# Swapping side chains on a minibinder for a BlaI/MecI/CopY family regulator

The target is a BlaI/MecI/CopY family transcriptional regulator from Eubacteriales.

Target sequence: MLKKTITPIEKKVMMSIWCTDHPMALAELVQTVNNRYGTDWKPQTISTYLAKLVVKKYLRFERAGRVFLYYPEVTQEEFTIHELKDFFEYYDTFNGEDFLNALQESGKLTPEDLAEIKQFLDSSEK

Starting binder: SREELKREAEQALVDVLLLNPEFFGGLQTEEMRRVLDRVMEAYARGDYEEVYRLSKELERMVRESMRRQ

Predicted structure:
């Protein structure tokens, strides 16, 4: 159930993948990440983080001719829900029931997401 | 009213937490993380005016970070 923790750099790579509407090979990934974050990371650096993300089960790859294409195994929505659960656990003096109303009123979470968060909060308080 | 202020403060905090998973998931700068800690400390003590103010400041910081992308 618990996804392995990823580093801030790995999160930037994942955000670049989630915000792109097609799978990318390394060369395009390097450009996309650097453009998004104003960095000048080299292909070897990005390749290292892609390999780590595959080991952590955030990505998979498939061969496409002479390159590998990378696909997310964790959706942006799944990651956000996981992070919300970690947030509630870290700040455990927080009344999650009051916060659930605000989450629902935000309109940014599906009924299924809200139910998952509520179930998590209920189980944590028992 | 205090109840209305609490509701507005909670909504402001939720808005920033859901604005970008990148921020929520720890890609924030050290400065942003310190502001978030102050928000949560204020929330724990019921200082909802401070929660609202700091959440709006944090939202501005996150939007600036996103705009540079």
């Amino acid at each position: 159930m618990l996804k392995k923790t990823i580093t801030p750099i790995e999160k930037k790579v994942m955000m670049s993948i989630w915000c792109t509407d097609h799978p990318m090979a390394l060369a395009e990934l390097v450009q996309t990440v650097n453009n998004r974050y104003g960095t000048d990371w080299k292909p070897q650096t990005i390749s290292t983080y892609l390999a780590k993300l595959v080991v952590k089960k955030y990505l998979r790859f498939e061969r496409a001719g002479r390159v590998f294409l990378y696909y997310p195994e964790v959706t942006q929505e799944e990651f956000t829900i996981h992070e919300l659960k970690d947030f509630f656990e870290y700040y455990d003096t927080f009344n999650g029931e009051d916060f659930l109303n605000a989450l629902q009123e935000s309109g940014k979470l599906t009924p299924e997401d809200l139910a998952e968060i509520k179930q998590f909060l209920d189980s944590s308080e028992k | 009213s205090r109840e209305e202020l609490k509701r507005e403060a909670e909504q402001a905090l939720v808005d920033v937490l859901l604005l970008n998973p990148e921020f929520f998931g720890g890609l924030q700068t050290e400065e942003m993380r310190r502001v978030l800690d102050r928000v949560m400390e204020a929330y724990a003590r019921g200082d909802y005016e401070e929660v609202y103010r700091l959440s709006k400041e944090l939202e501005r910081m996150v939007r600036e970070s996103m705009r540079r992308q």

All structures and binding outcomes here are computed predictions, not measurements.

## Step 1: Glu10Tyr/Leu18Glu

Glu10Tyr/Leu18Glu has a strongly negative predicted effect. Both sit on the binder's first helix, where Glu10 lies near the like-charged target Asp98 and Leu18 contacts target Leu84, Leu103, Lys108 and Leu109. The variant cannot be placed reliably. Burying a charge among leucines is a plausible cause, though Tyr10 may contribute.

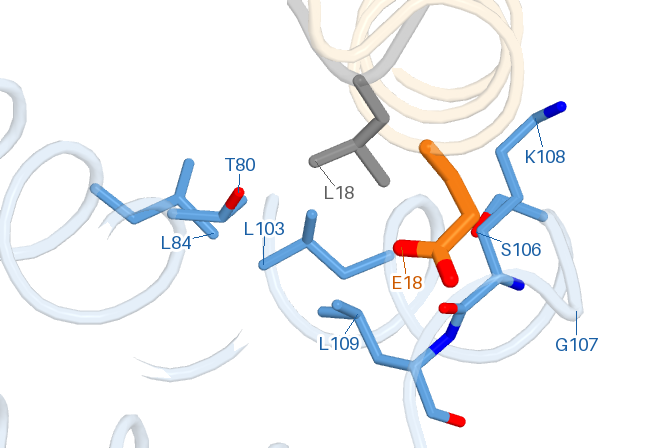
Leu18Glu overlaid on the earlier pose near target Leu84, Leu103 and Lys108, with the old side chain gray, the new orange and target residues blue. In every panel, a dashed line is a polar contact in that particular model; only those that persist from model to model count as bonds in the text.

## Step 2: Asn20Asp

With Asn20Asp, the predicted effect is neutral. This binder loop residue only grazes target Met15, and aspartate makes no lasting contact, suggesting the position matters little. The starting binder remains the working design.

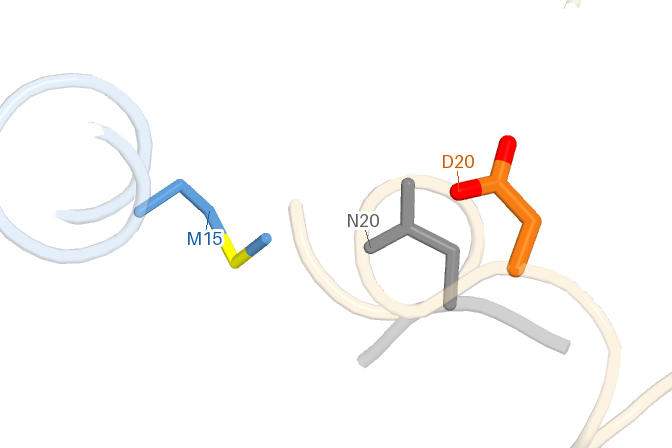
Asn20Asp beside target Met15.

## Step 3: Phe24Tyr/Asp37Arg

For Phe24Tyr/Asp37Arg, the predicted effect is strongly negative. Phe24, on the binder's second helix, rests against target Glu83, Leu84 and Phe87, while Asp37, on the third, hydrogen-bonds to target Tyr91. No dependable pose emerges. Either a hydroxyl in a largely oily site or the loss of a hydrogen-bond acceptor could be responsible.

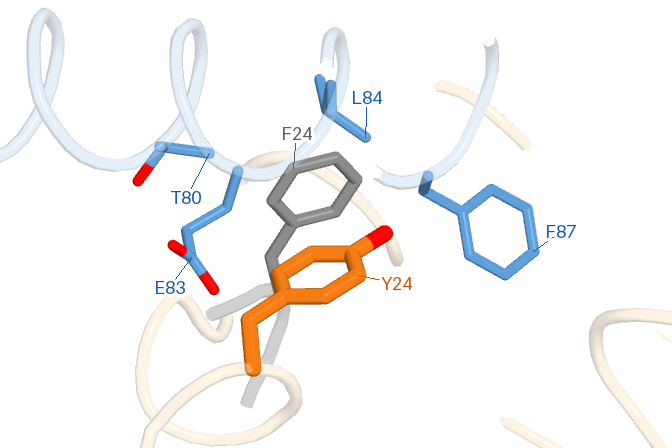
Phe24Tyr with target Glu83, Leu84 and Phe87.

## Step 4: Lys6Gln/Glu10Arg

Lys6Gln/Glu10Arg has a negative predicted effect and leaves the pose uncertain. Arginine removes the like charge near target Asp98, but glutamine gives up binder Lys6's salt bridge to that residue. Moving the positive charge one turn along the helix apparently fails to compensate.

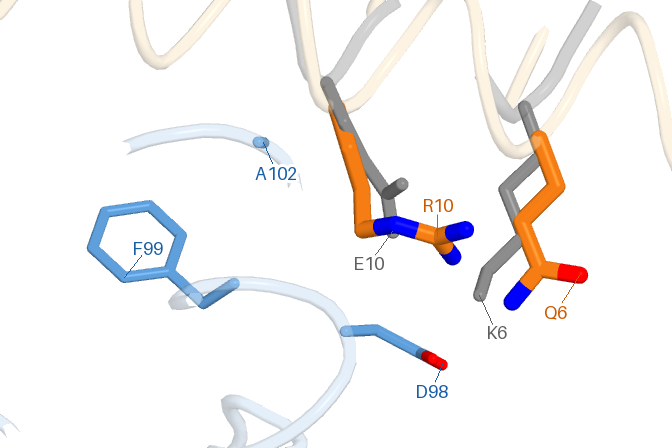
Lys6Gln/Glu10Arg near target Asp98, Phe99 and Ala102.

## Step 5: Glu10Val/Gln11Lys/Val39Ile

The predicted effect of Glu10Val/Gln11Lys/Val39Ile is positive. Binder Val10 now packs against target Asp98 and Phe99. Binder Lys11, like the glutamine before it, only brushes target Ala102 and Glu105, and position 39 stays clear of the target. Trading repulsion for packing is the likeliest explanation, although no swap is isolated. All three enter the working design.

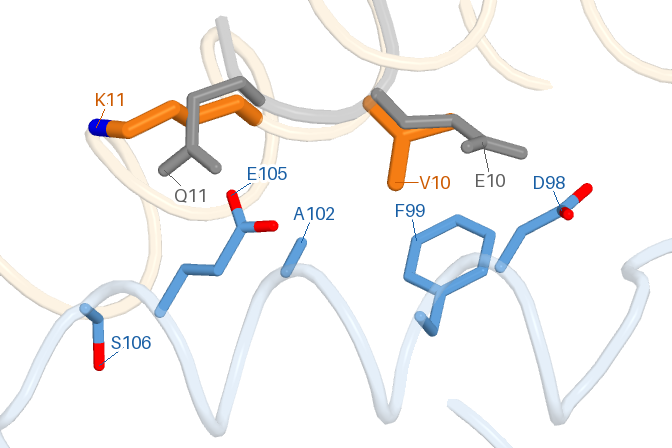
Glu10Val/Gln11Lys near target Asp98, Phe99, Ala102 and Glu105.

## Step 6: Leu18Arg/Leu27Phe/Asp37Thr

Leu18Arg/Leu27Phe/Asp37Thr gives a large negative predicted effect, with no trustworthy pose. Binder loop residue Leu27 has no stable contact to lose here. The likelier culprits are another charge facing target Leu84 and Leu103, and removal of the carboxylate that bonds to target Tyr91.

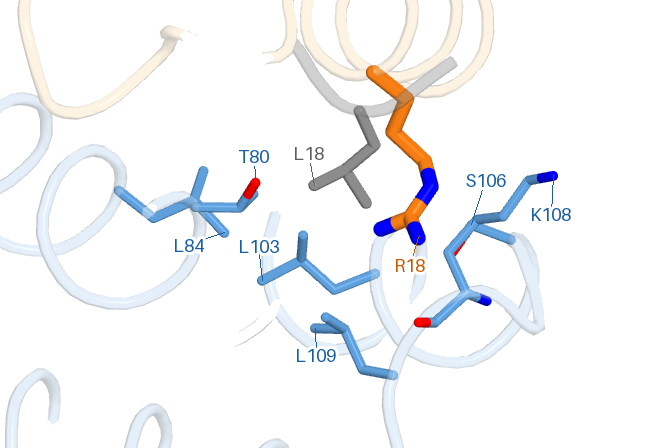
Leu18Arg overlaid on the earlier pose near target Leu84, Leu103 and Lys108.

## Step 7: Lys6Asn/Leu36Ala

For Lys6Asn/Leu36Ala, the predicted effect is sharply negative, and the binder's placement becomes unclear. Asparagine cannot replace the salt bridge to target Asp98. On the third helix, alanine is probably too short to cover target Phe87 and Tyr91 as Leu36 does.

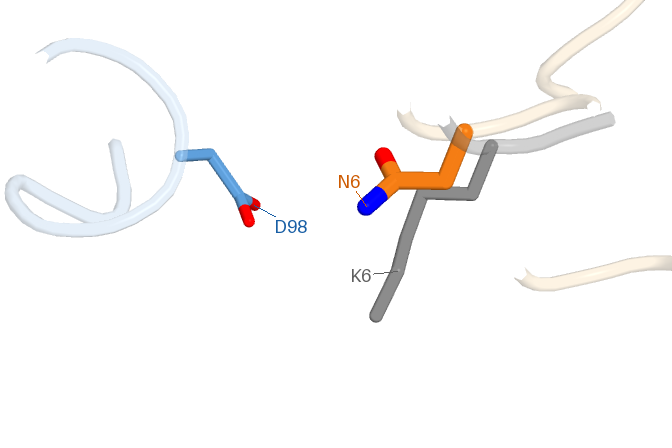
Lys6Asn beside target Asp98.

## Step 8: Phe24Leu

Phe24Leu has a positive predicted effect. Leucine keeps the packing on target Glu83 and Leu84 but loses Thr80. Nearby, binder Gly25 gains a backbone hydrogen bond to target Lys11, and binder Leu27 reaches target Lys12. The smaller hydrophobic side chain may let this segment settle better. Leu24 joins the working design.

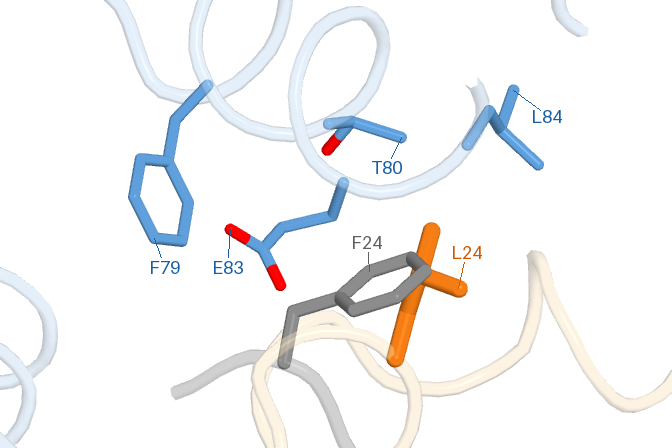
Phe24Leu with target Phe79, Thr80, Glu83 and Leu84.

## Step 9: Leu17Ile/Leu24Phe/Tyr43Met

Together, Leu17Ile/Leu24Phe/Tyr43Met have a strongly negative predicted effect. Binder Ile17 still meets target Phe87, but Phe24 retains only target Glu83, undoing the previous swap. Met43, on the third helix, keeps target Phe94 while losing Phe99 and tyrosine's hydrogen bonds to Asp98 and the Asn95 backbone. Those lost bonds probably add to the cost.

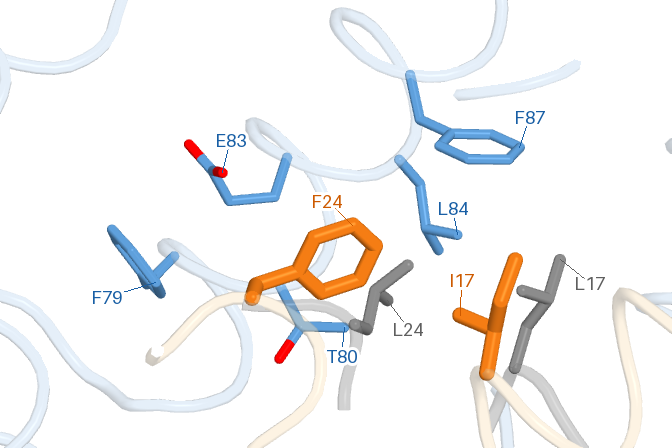
Leu17Ile/Leu24Phe near target Glu83, Leu84 and Phe87.

## Step 10: Leu24Lys/Asp37Tyr/Gln69Trp

The predicted effect of Leu24Lys/Asp37Tyr/Gln69Trp is heavily negative, and no convincing pose is found. Lysine brings a charge against target Leu84, which nearby Glu83 may not offset, and a bulky ring replaces the partner of target Tyr91. The binder's terminal Gln69 has little to lose, only skimming target Arg36.

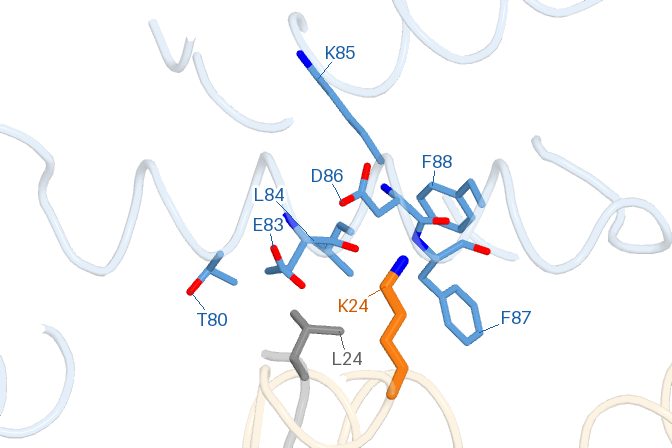
Leu24Lys overlaid on the earlier pose near target Glu83, Leu84 and Phe87.

## Step 11: Leu17Tyr/Pro21Glu

Leu17Tyr/Pro21Glu has a large negative predicted effect. The pose shifts, with binder Tyr17 leaving target Phe87 for Thr80, Leu84 and Phe99. Binder Pro21 contacts target Met15 and Gln76, whereas Glu21 keeps Met15 and bonds to target Lys11, Arg36 and Tyr37. Meanwhile, binder Arg7 loses its salt bridge to target Glu105. The new contacts seem to come at the expense of the first helix's fit.

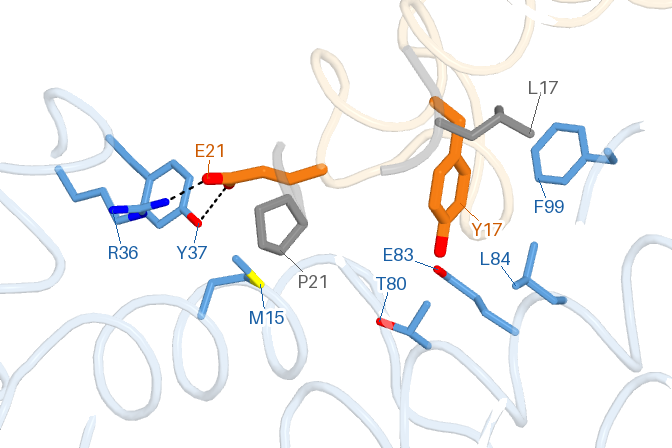
Leu17Tyr/Pro21Glu near target Met15, Arg36, Tyr37, Leu84 and Phe99.

## Step 12: Lys6Asn/Leu13Glu

With Lys6Asn/Leu13Glu, the predicted effect is strongly negative and the pose unresolved. The salt bridge to target Asp98 is again removed, and a carboxylate replaces the first-helix leucine lying against target Phe99. Either could be costly.

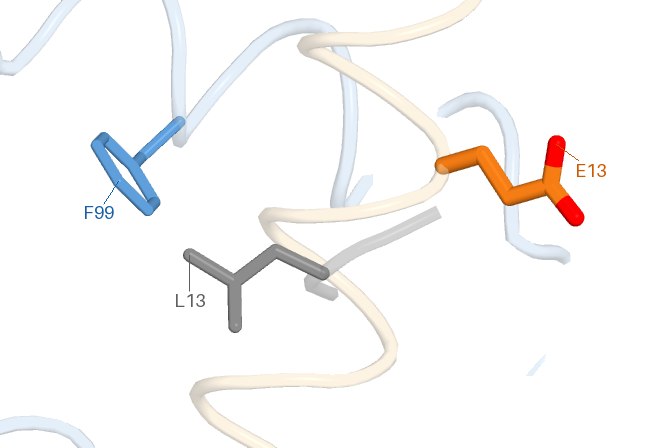
Leu13Glu overlaid on the earlier pose beside target Phe99.

## Step 13: Leu13Ile/Asp37Val

Leu13Ile/Asp37Val produces a large negative predicted effect, without a reliable pose. Isoleucine stays hydrophobic, though its branching may fit target Phe99 less well. Valine cannot hydrogen-bond to target Tyr91. Each Asp37 replacement has fared badly, but always alongside other swaps.

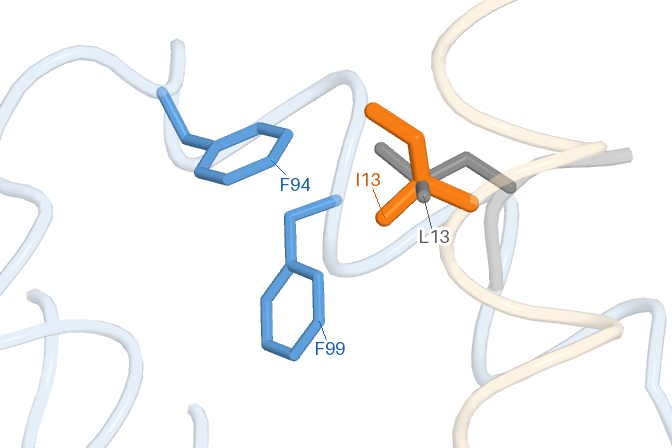
Leu13Ile near target Phe94 and Phe99.

## Step 14: Val10Leu/Val14Ala/Leu17Gly

For Val10Leu/Val14Ala/Leu17Gly, the predicted effect is severely negative, and no clear pose remains. Leu10 adds bulk near target Asp98, Ala14 trims a side chain contacting target Phe99, Ala102 and Leu103, and Gly17 removes the one covering target Phe87. Glycine may also loosen the binder's first helix.

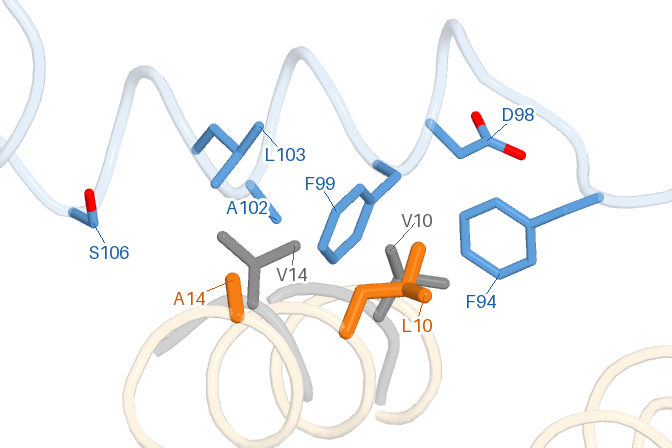
Val10Leu/Val14Ala near target Asp98, Phe99, Ala102 and Leu103.

## Step 15: Gln28Asp

Gln28Asp has a negative predicted effect. This previously unengaged binder loop position gains a salt bridge to target Lys12. However, binder Leu27 loses target Lys11 and Lys12, and binder Glu22 loses its salt bridge to target Arg36. The new ion pair apparently costs more than it brings.

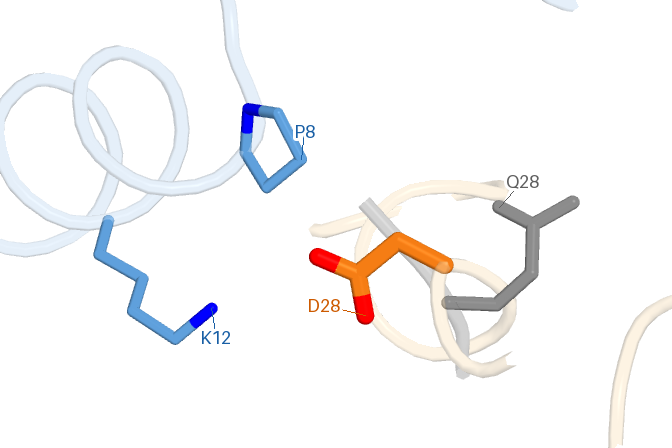
Gln28Asp near target Pro8 and Lys12, with the old binder overlaid on the new pose.

## Step 16: Gly25Ala/Gln28Asp

The predicted effect of Gly25Ala/Gln28Asp is strongly positive. Binder Ala25 keeps the backbone hydrogen bond to target Lys11, and Asp28 now makes no persistent contact. Binder Val10 and Met40 gain target Phe94, while the first helix loses packing on Phe99.

Since Asp28 alone is unfavorable, the gain points to Ala25, at least in this pairing. Alanine may stiffen the second helix, though its own contacts do not explain the result. Both swaps enter the working design.

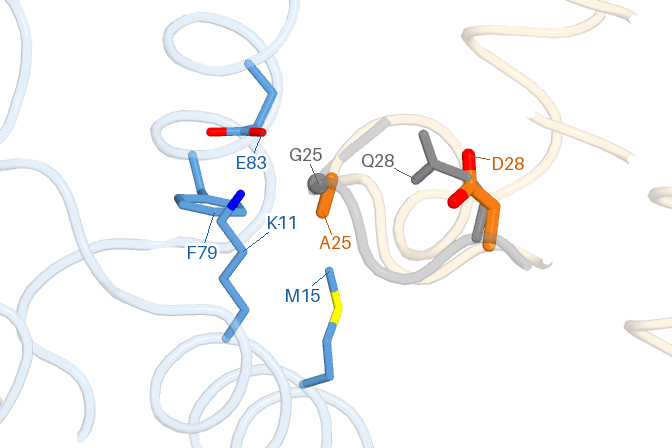
Gly25Ala/Gln28Asp near target Lys11, Met15, Phe79 and Glu83.

## Step 17: Glu22Ile

Glu22Ile has a strongly negative predicted effect. Glu22, on the binder's second helix, packs on target Met15 and Tyr37, hydrogen-bonds to that tyrosine and forms a salt bridge with target Arg36. Isoleucine keeps none of this, and binder Ala25 loses its backbone bond. Packing on target Phe99 returns without rescuing the design, suggesting that the glutamate is an anchor.

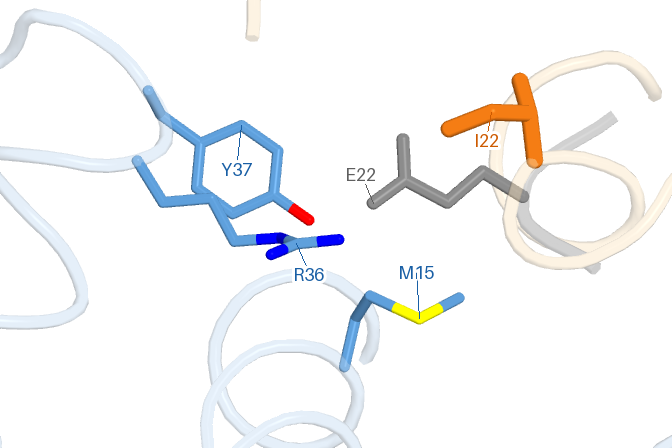
Glu22Ile with target Met15, Arg36 and Tyr37.

## The resulting design

The best design comes from step 16 and carries Glu10Val/Gln11Lys/Phe24Leu/Gly25Ala/Gln28Asp/Val39Ile. Its predicted binding is far better than the starting binder's, with a confidently modelled interface.

Final binder: SREELKREAVKALVDVLLLNPEFLAGLDTEEMRRVLDRIMEAYARGDYEEVYRLSKELERMVRESMRRQ

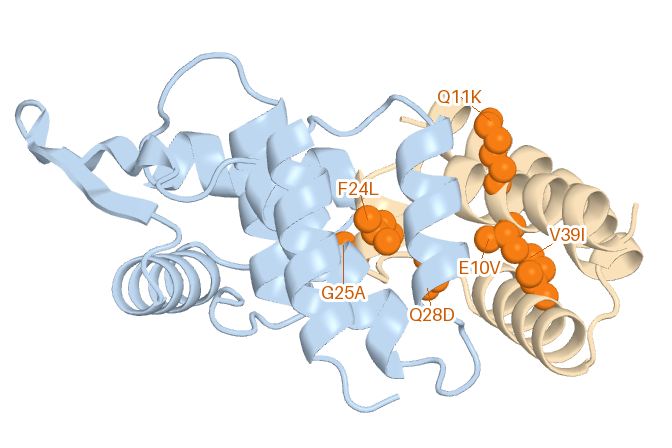
The final complex, with the target pale blue, the binder pale orange and side chains that differ from the start as orange spheres.

## What this target wants

The predictions favor a hydrophobic binder face against target Leu84, Phe87, Phe94 and Leu103, supplied by Val10, Leu13, Val14, Leu17, Leu18, Leu24, Leu36 and Met40. Leucine is preferred to phenylalanine at binder position 24, and alanine to glycine at 25, at least alongside Asp28.

Around that face, they favor matched polar groups: binder Glu22 for target Arg36 and Tyr37, binder Lys6 and Tyr43 for target Asp98, and binder Asp37 for target Tyr91. Glu22 has the most direct support, since the others were only changed in combination.

The predictions argue against placing charges in the hydrophobic face, cutting its side chains down to alanine or glycine, or removing the polar anchors. They also disfavor new salt bridges that displace existing contacts.